Side-chain requirements of a minibinder against an Orf172 domain-containing protein

A surface that mixes carboxylates with exposed hydrophobic groups poses a problem of solvation: a partner must cover the nonpolar patches without stripping water from charges that it cannot compensate. The site examined here, on a bacteriophage T5 Orf172 DNA-binding domain-containing protein from Caudoviricetes, was of this kind. It was largely helical, with glutamates and aspartates interspersed among isoleucines, aromatic residues and arginines, and it included part of a strand.

Target sequence: MYIYVIGPKTGPQKIGITNNLKHRLRAIQTGNPDKLFVHHFEEIDASRVRLLEKKIHHELVHKRLKGEWFDLTIEEAIDFVIYFRIRYEDDPLLGI

Starting minibinder, 87 residues: QNLTVGQRIRGFLPFIKDPELRPLVDDVMEKAAGVDLDAMSLDEIEDLLVGIVDGSSKASPKVKRTVKRMIKAKIEHLKRVEEAARQ

Predicted structure:
Amino acid sequence: MYIYVIGPKTGPQKIGITNNLKHRLRAIQTGNPDKLFVHHFEEIDASRVRLLEKKIHHELVHKRLKGEWFDLTIEEAIDFVIYFRIRYEDDPLLGI
Amino acid sequence: QNLTVGQRIRGFLPFIKDPELRPLVDDVMEKAAGVDLDAMSLDEIEDLLVGIVDGSSKASPKVKRTVKRMIKAKIEHLKRVEEAARQ
Repeated sequence: MYIYVIGPKTGPQKIGITNNLKHRLRAIQTGNPDKLFVHHFEEIDASRVRLLEKKIHHELVHKRLKGEWFDLTIEEAIDFVIYFRIRYEDDPLLGI
Repeated sequence: QNLTVGQRIRGFLPFIKDPELRPLVDDVMEKAAGVDLDAMSLDEIEDLLVGIVDGSSKASPKVKRTVKRMIKAKIEHLKRVEEAARQ
């Protein structure tokens, strides 16, 4: 299972989970006029990935635009994913 | 987008705001402050920052391990960006 950052070169970024990055990118692209890219992905154990996504989305509620789209630059979105992934691995109470 | 490698690394470190990690992260930022990271390879930058972490008196071994993992993950991301740019 993957956690990902998908979005345009400039503008809001989507943070989500999938078992297939290629299929997810195509699905998201269908509803979006801008060319989208997978800017980052990390493979996460499927038993933990949903809780990690929920934690990241919770921390980003003040940046949420619509659905799972966030008012973040590409670099900010990547840094959030890297940071919370490492904290989740090192602090079971954060993840559980 | 228009950020240099050094700017991306310097932007990541302040992002780590955990009170448990902050004294070590601040020590890394202070000791690396005058270094021209853009004159270095990503491997050299990793060695510099990990060396500062390992030598710091500001953190337990557990905190050092956590911060090193974050630094290494950021460096790995930047290596992928460099590789993609060459392709």

No binding measurements entered this work, and every structure and effect described was predicted. In the starting model, the binder met the site mainly through helix 1, the loop following it, and helix 4. Each mutant was made from, and compared with, the best design so far, termed the incumbent.

1. Lys74→His, in binder helix 4, was predicted to be strongly unfavorable for binding. The lysine had formed salt bridges with target Glu75 and Asp79, whereas histidine offered only a hydrogen bond to Asp79. Binder Phe15 and Asp18 also lost contact with target Tyr83, although Phe15 gained packing on target Glu76. A shorter, largely neutral side chain probably could not compensate the neighboring carboxylates, and the starting design remained the incumbent.

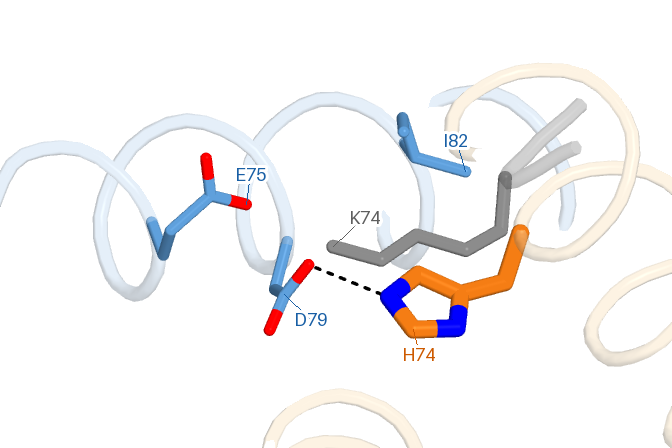
Binder Lys74→His with target Glu75, Asp79 and Ile82, showing the old side chain in gray, the new one in orange and the target residues in blue. These views use one predicted model apiece and draw its polar contacts as dashes; the text follows the consensus of the predictions, so the two can differ.

2. Phe12→Asn, in binder helix 1, left predicted affinity essentially as it was. The ring had rested against target Asp79 and Ile82, and the smaller amide reached only Asp79. At target Asp90, a salt bridge from binder Arg65 appeared while packing by binder Thr66 was lost. The hydrophobic contact with Ile82 thus seemed either dispensable or offset elsewhere. Phenylalanine was retained.

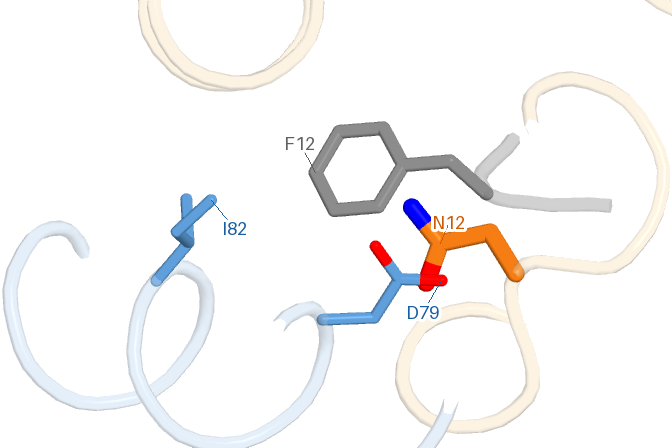
Binder Phe12→Asn beside target Asp79 and Ile82.

3. Against the target, the Arg8→Leu form, altered in helix 1, was predicted to perform on a par with the incumbent. Leucine preserved the packing against target Glu75 but could not form the arginine's salt bridge. Binder Leu21 gained contact with target Arg87, and binder Phe15 parted from target Tyr83. The ion pair apparently contributed little, as is common when charges remain well hydrated. The mutation was not kept.

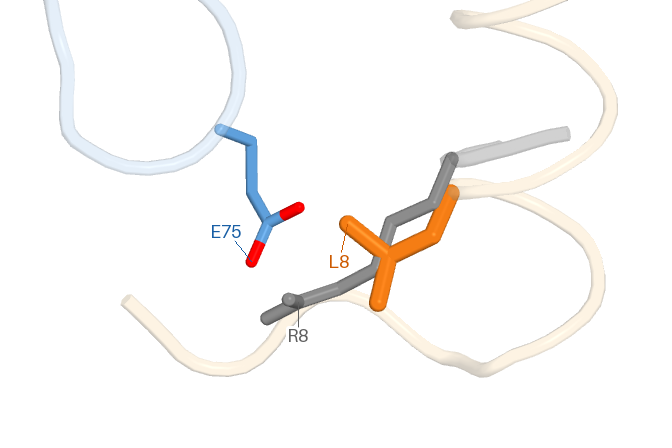
Binder Arg8→Leu beside target Glu75.

4. His77→Ser, in binder helix 4, was computed to be favorable for binding. Histidine had lain against target Ile78, and serine instead made a hydrogen bond to His40 on the target's strand. A small hydroxyl probably suited this junction of strand and helix because it could reach a polar partner while demanding little room. This mutant became the incumbent.

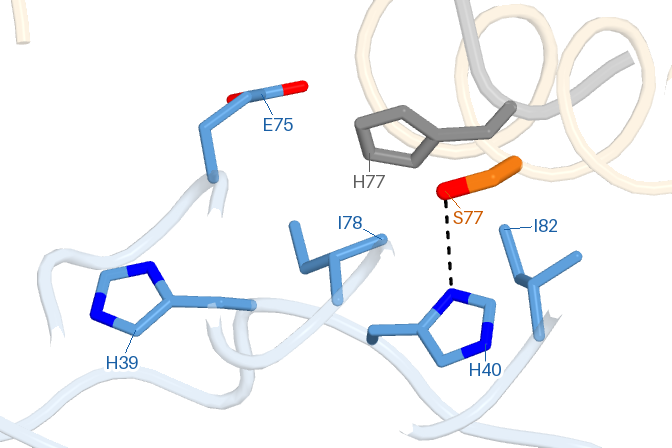
Binder His77→Ser among target His39, His40, Glu75, Ile78 and Ile82.

5. Arg8→Ala, in binder helix 1, made no appreciable difference to modelled affinity. Truncation removed the salt bridge with target Glu75 and reduced the packing there to a marginal contact. Together with the leucine mutant, this suggested that neither the charge nor the bulk of the arginine was essential. The incumbent was unchanged.

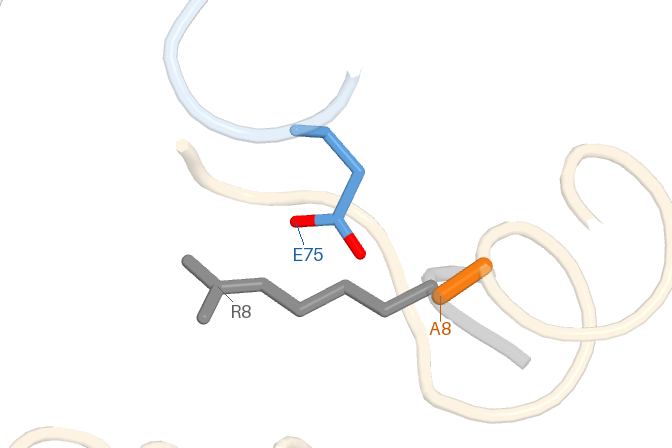
Binder Arg8→Ala with target Glu75.

6. The Phe15→Arg form, altered in helix 1, was predicted to bind the target better than the incumbent. Phenylalanine had contacted target Asp79, Phe80 and Tyr83. Arginine lay along target Glu76 and Asp79 and formed a salt bridge with the latter. The likely advantage was that a flexible cation complemented this acidic stretch, whereas the ring had covered a carboxylate without offering a countercharge. Arg15 was carried forward with Ser77.

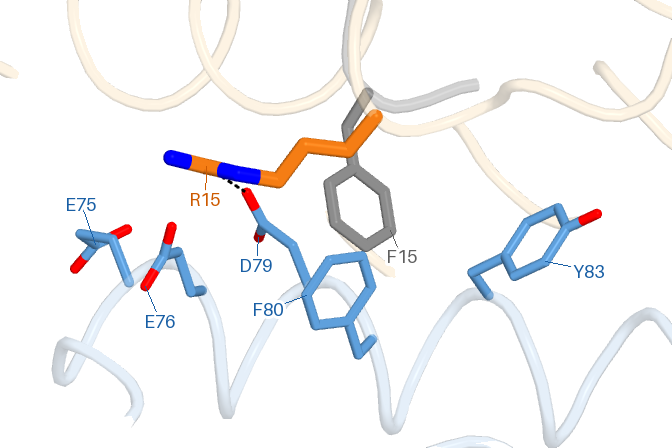
Binder Phe15→Arg among target Glu75, Glu76, Asp79, Phe80 and Tyr83.

7. Arg69→Tyr, in binder helix 4, was neutral for predicted binding. Arginine had paired with target Glu89 and Asp90 and touched Ile86, but it also lay near the like charge of target Arg85. Tyrosine simply packed against Ile86 and Asp90. Binder Thr66 lost its hydrogen bond to Asp90, while binder Lys17 and Asp18 gained contacts with target Tyr83. Relief of repulsion may have helped to balance the lost ion pairs. Arginine stayed in place.

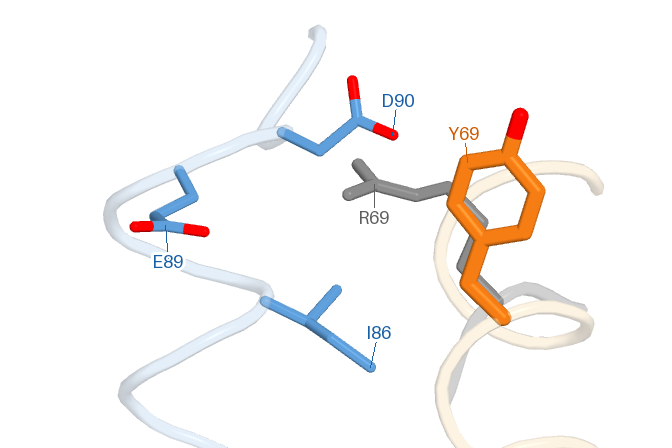
Binder Arg69→Tyr beside target Ile86, Glu89 and Asp90.

8. Gln1→Leu, at the binder's amino terminus, left the expected affinity unchanged. Glutamine had only grazed target Lys9 and Ile74, and leucine was similarly peripheral to target Lys9 and Thr10. A terminal loop residue probably buried too little surface for added hydrophobicity to matter, and the mutation was set aside.

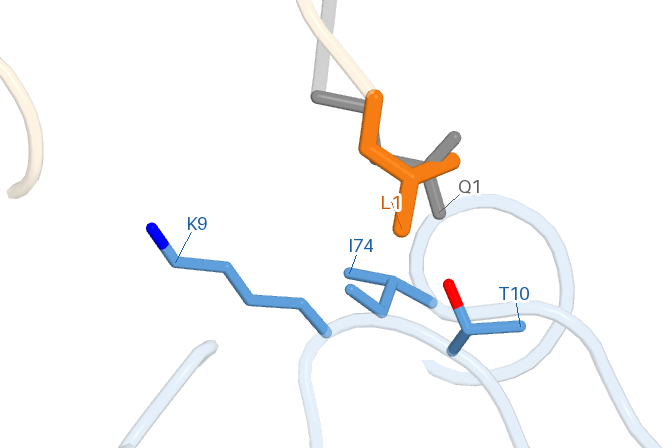
Binder Gln1→Leu with target Lys9, Thr10 and Ile74.

9. Against the target, the Ser57→Lys form, altered in a binder loop, was computed to match the incumbent. Neither side chain made a persistent contact with the target. Positive charge without a nearby partner appeared to bring no benefit, and serine was retained.

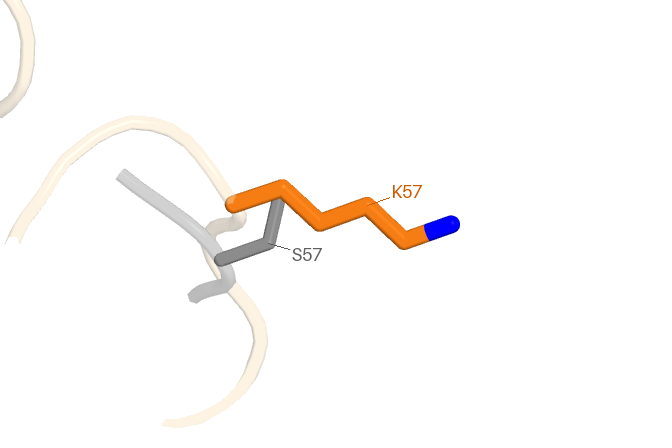
Binder Ser57→Lys, with no target residue near enough to be drawn.

10. Lys74→Phe, in binder helix 4, was predicted to be highly unfavorable for binding. The ring maintained contact with target Ile82 but forfeited the salt bridges to target Glu75 and Asp79. Binder Arg8 switched its ion pair from Glu75 to Asp79, and binder Phe12 lost contact with Ile82. Since histidine had also fared badly, the position appeared to need the lysine's charge and reach, for which nonpolar packing was no substitute. The incumbent stood.

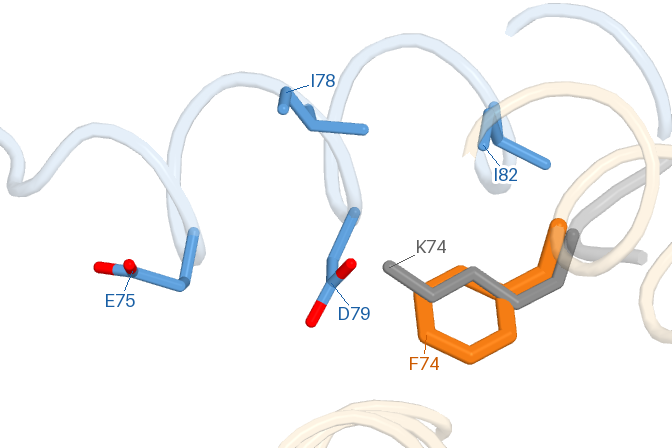
Binder Lys74→Phe among target Glu75, Ile78, Asp79 and Ile82.

11. Thr66→Tyr, in binder helix 4, had little effect on predicted affinity. Each residue formed a hydrogen bond to target Asp90, despite their difference in size. The position seemed to have room for a larger donor but to gain nothing from the ring, so threonine remained.

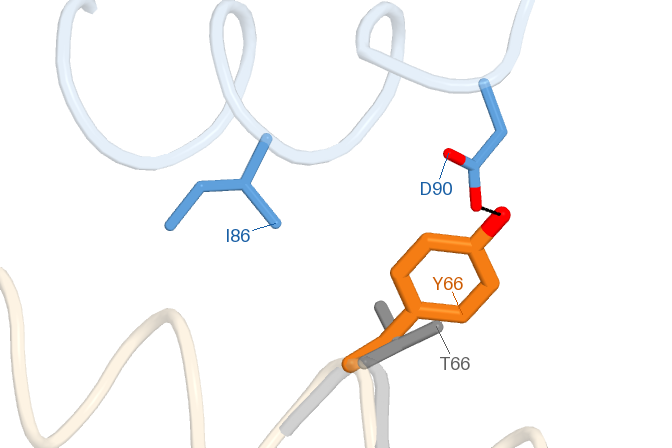
Binder Thr66→Tyr beside target Ile86 and Asp90.

12. The Thr4→Ser form, altered in the binder's amino-terminal loop, was modelled as binding about as well as the incumbent. Neither residue engaged the target consistently. Elsewhere, binder Lys62 gained a salt bridge with target Asp91 and binder Arg69 packed against target Asp90, but these distant changes brought no evident advantage. The mutation was not adopted.

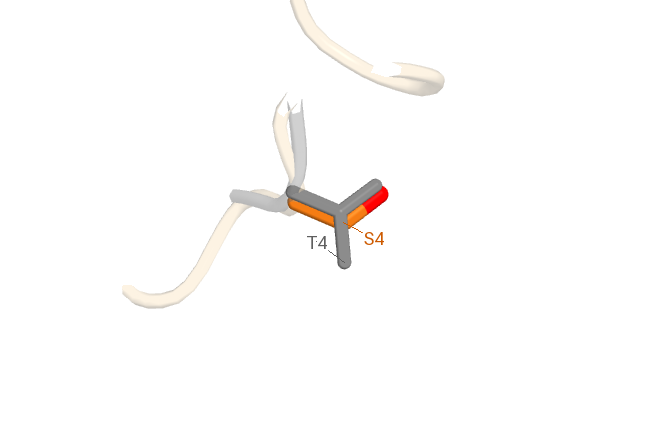
Binder Thr4→Ser, with no target residue close enough to appear.

13. Lys17→Arg, in the loop after binder helix 1, was computed to be neutral for binding. Lysine had lacked a stable partner, and arginine merely brushed target Tyr83, to which binder Asp18 gained a backbone hydrogen bond. Exchanging cations at the rim of the interface probably altered too little to matter, and lysine was kept.

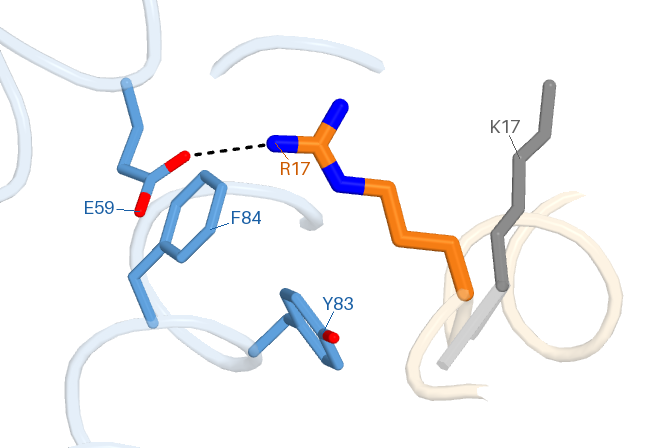
Binder Lys17→Arg with target Glu59, Tyr83 and Phe84.

14. Asp18→Asn, in the same loop, improved predicted affinity for the target. Asparagine gave up the salt bridge with target Arg87, kept the packing against target Tyr83 and added a backbone hydrogen bond to it. Binder Arg69 also gained packing on target Asp90. These new contacts had already appeared in neutral mutants, so they did not readily explain the gain. Removing a negative charge near a predominantly acidic surface may have mattered more. Asn18 joined Arg15 and Ser77 in the incumbent.

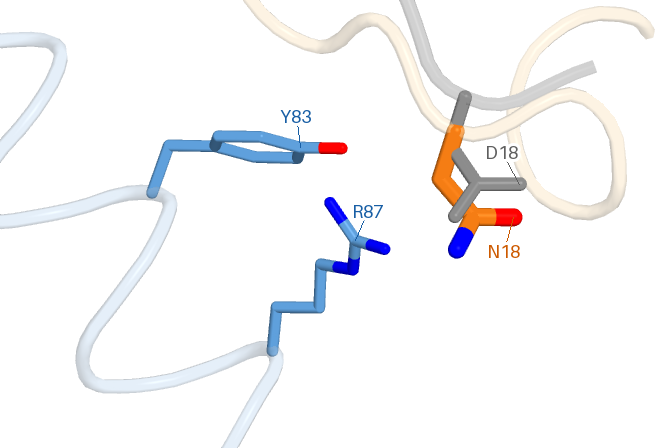
Binder Asp18→Asn beside target Tyr83 and Arg87.

15. Against the target, the Phe12→His form, altered in helix 1, was predicted to perform comparably to the incumbent. Like asparagine at this position, histidine kept contact with target Asp79 and lost it with Ile82. Binder Arg15 shifted its packing from target Asp79 to Glu75, and binder Ile16 reached target Phe80. Binder Asn18 exchanged its packing and backbone bond with target Tyr83 for a different hydrogen bond. The region appeared able to rearrange around a polar residue at little cost, but Phe12 was retained.

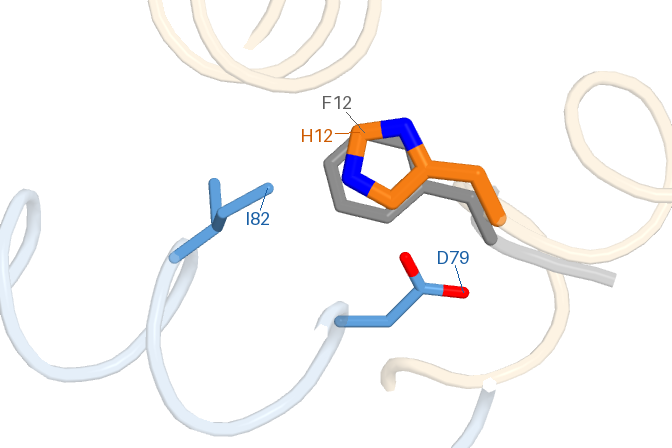
Binder Phe12→His with target Asp79 and Ile82.

16. Ser77→Phe, in binder helix 4, was markedly unfavorable for predicted binding. The ring settled against target Ile78 and Ile82 at the expense of the hydrogen bond to target His40. Binder Arg80 lost its hydrogen bond to the backbone of target Phe41, and binder Lys74 and Thr66 lost packing on target Ile82 and Asp90, respectively. New contacts from binder Leu3 and Ala73 did not compensate. The bulky ring plausibly displaced helix 4 from the strand, consistent with the earlier preference for serine over histidine. Serine was kept.

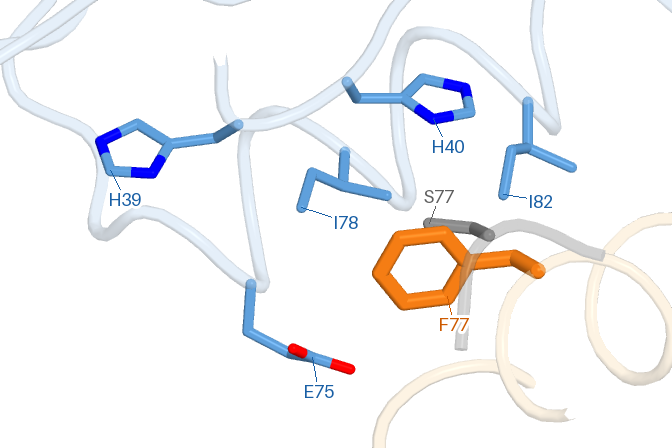
Binder Ser77→Phe among target His39, His40, Glu75, Ile78 and Ile82.

17. Ile16→Met, in the loop after binder helix 1, weakened the computed affinity. Both residues lay against target Tyr83, but in the mutant binder Asn18 no longer packed on that tyrosine. Farther away, binder Thr66 lost packing on target Asp90 and binder Lys62 gained a salt bridge with target Asp91. The β-branched isoleucine may have held the loop in shape better than flexible methionine, although the contacts did not establish this. The mutation was discarded.

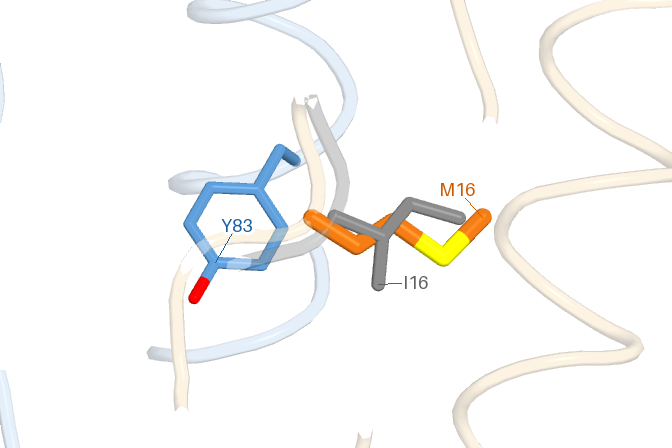
Binder Ile16→Met beside target Tyr83.

18. Against the target, the Ser77→Asp form, altered in helix 4, was predicted to perform far worse than the incumbent. Serine had been hydrogen-bonded to target His40, but the mutant could not be placed reliably on the target, so its contacts were unknown. One possible cause was the cost of desolvating a carboxylate beside target Ile78 and Ile82, on an already acidic face. The incumbent was retained.

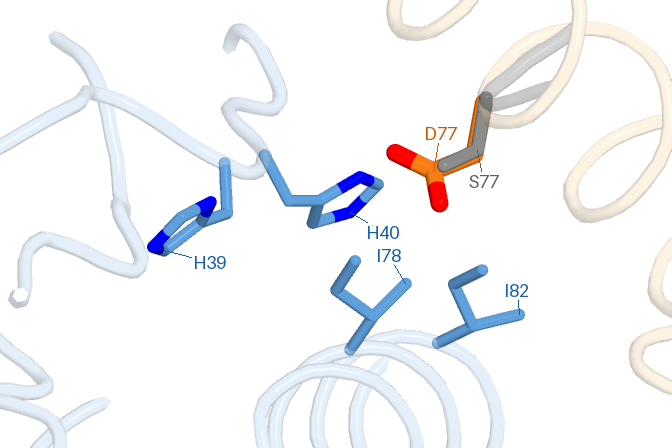
Binder Ser77→Asp, laid onto the incumbent's pose, with target His39, His40, Ile78 and Ile82.

The best design overall was mutant 14, which combined Phe15→Arg, Asp18→Asn and His77→Ser. It was predicted to bind far better than the starting design, and its interface was modelled with confidence.

Final sequence: QNLTVGQRIRGFLPRIKNPELRPLVDDVMEKAAGVDLDAMSLDEIEDLLVGIVDGSSKASPKVKRTVKRMIKAKIESLKRVEEAARQ

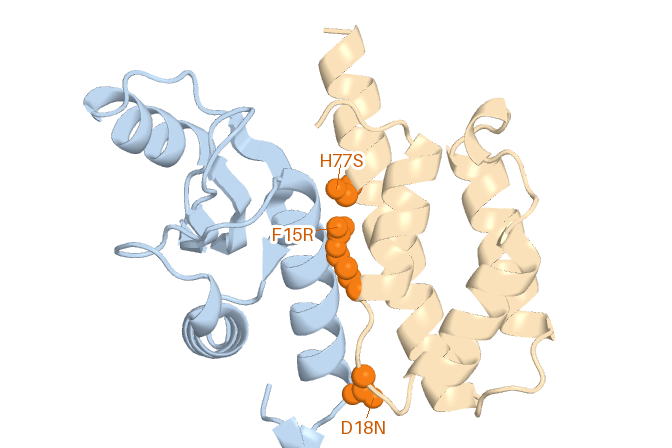
The final complex, with the target in pale blue, the binder in pale orange and the side chains that differ from the start as orange spheres.

Taken together, the predictions favored long cationic side chains placed directly against the target's acidic helix: binder Lys74 between target Glu75 and Asp79, and binder Arg15 along target Glu76 and Asp79. Beside the strand they favored a small, uncharged hydrogen-bonding residue, binder Ser77, facing target His40, with binder Arg80 reaching the backbone of target Phe41. Around target Tyr83, they preferred branched Ile16 and neutral Asn18 in the binder loop. Binder Met70 covered target Tyr83, Ile86 and Arg87, but like Arg80 it was never varied.

Binder positions 8, 12, 66 and 69 contacted the target yet tolerated the substitutions tried, and peripheral mutations brought no predicted gain. The changes to avoid, according to the models, were a ring in place of the lysine at position 74, bulk or negative charge at position 77, and methionine at position 16.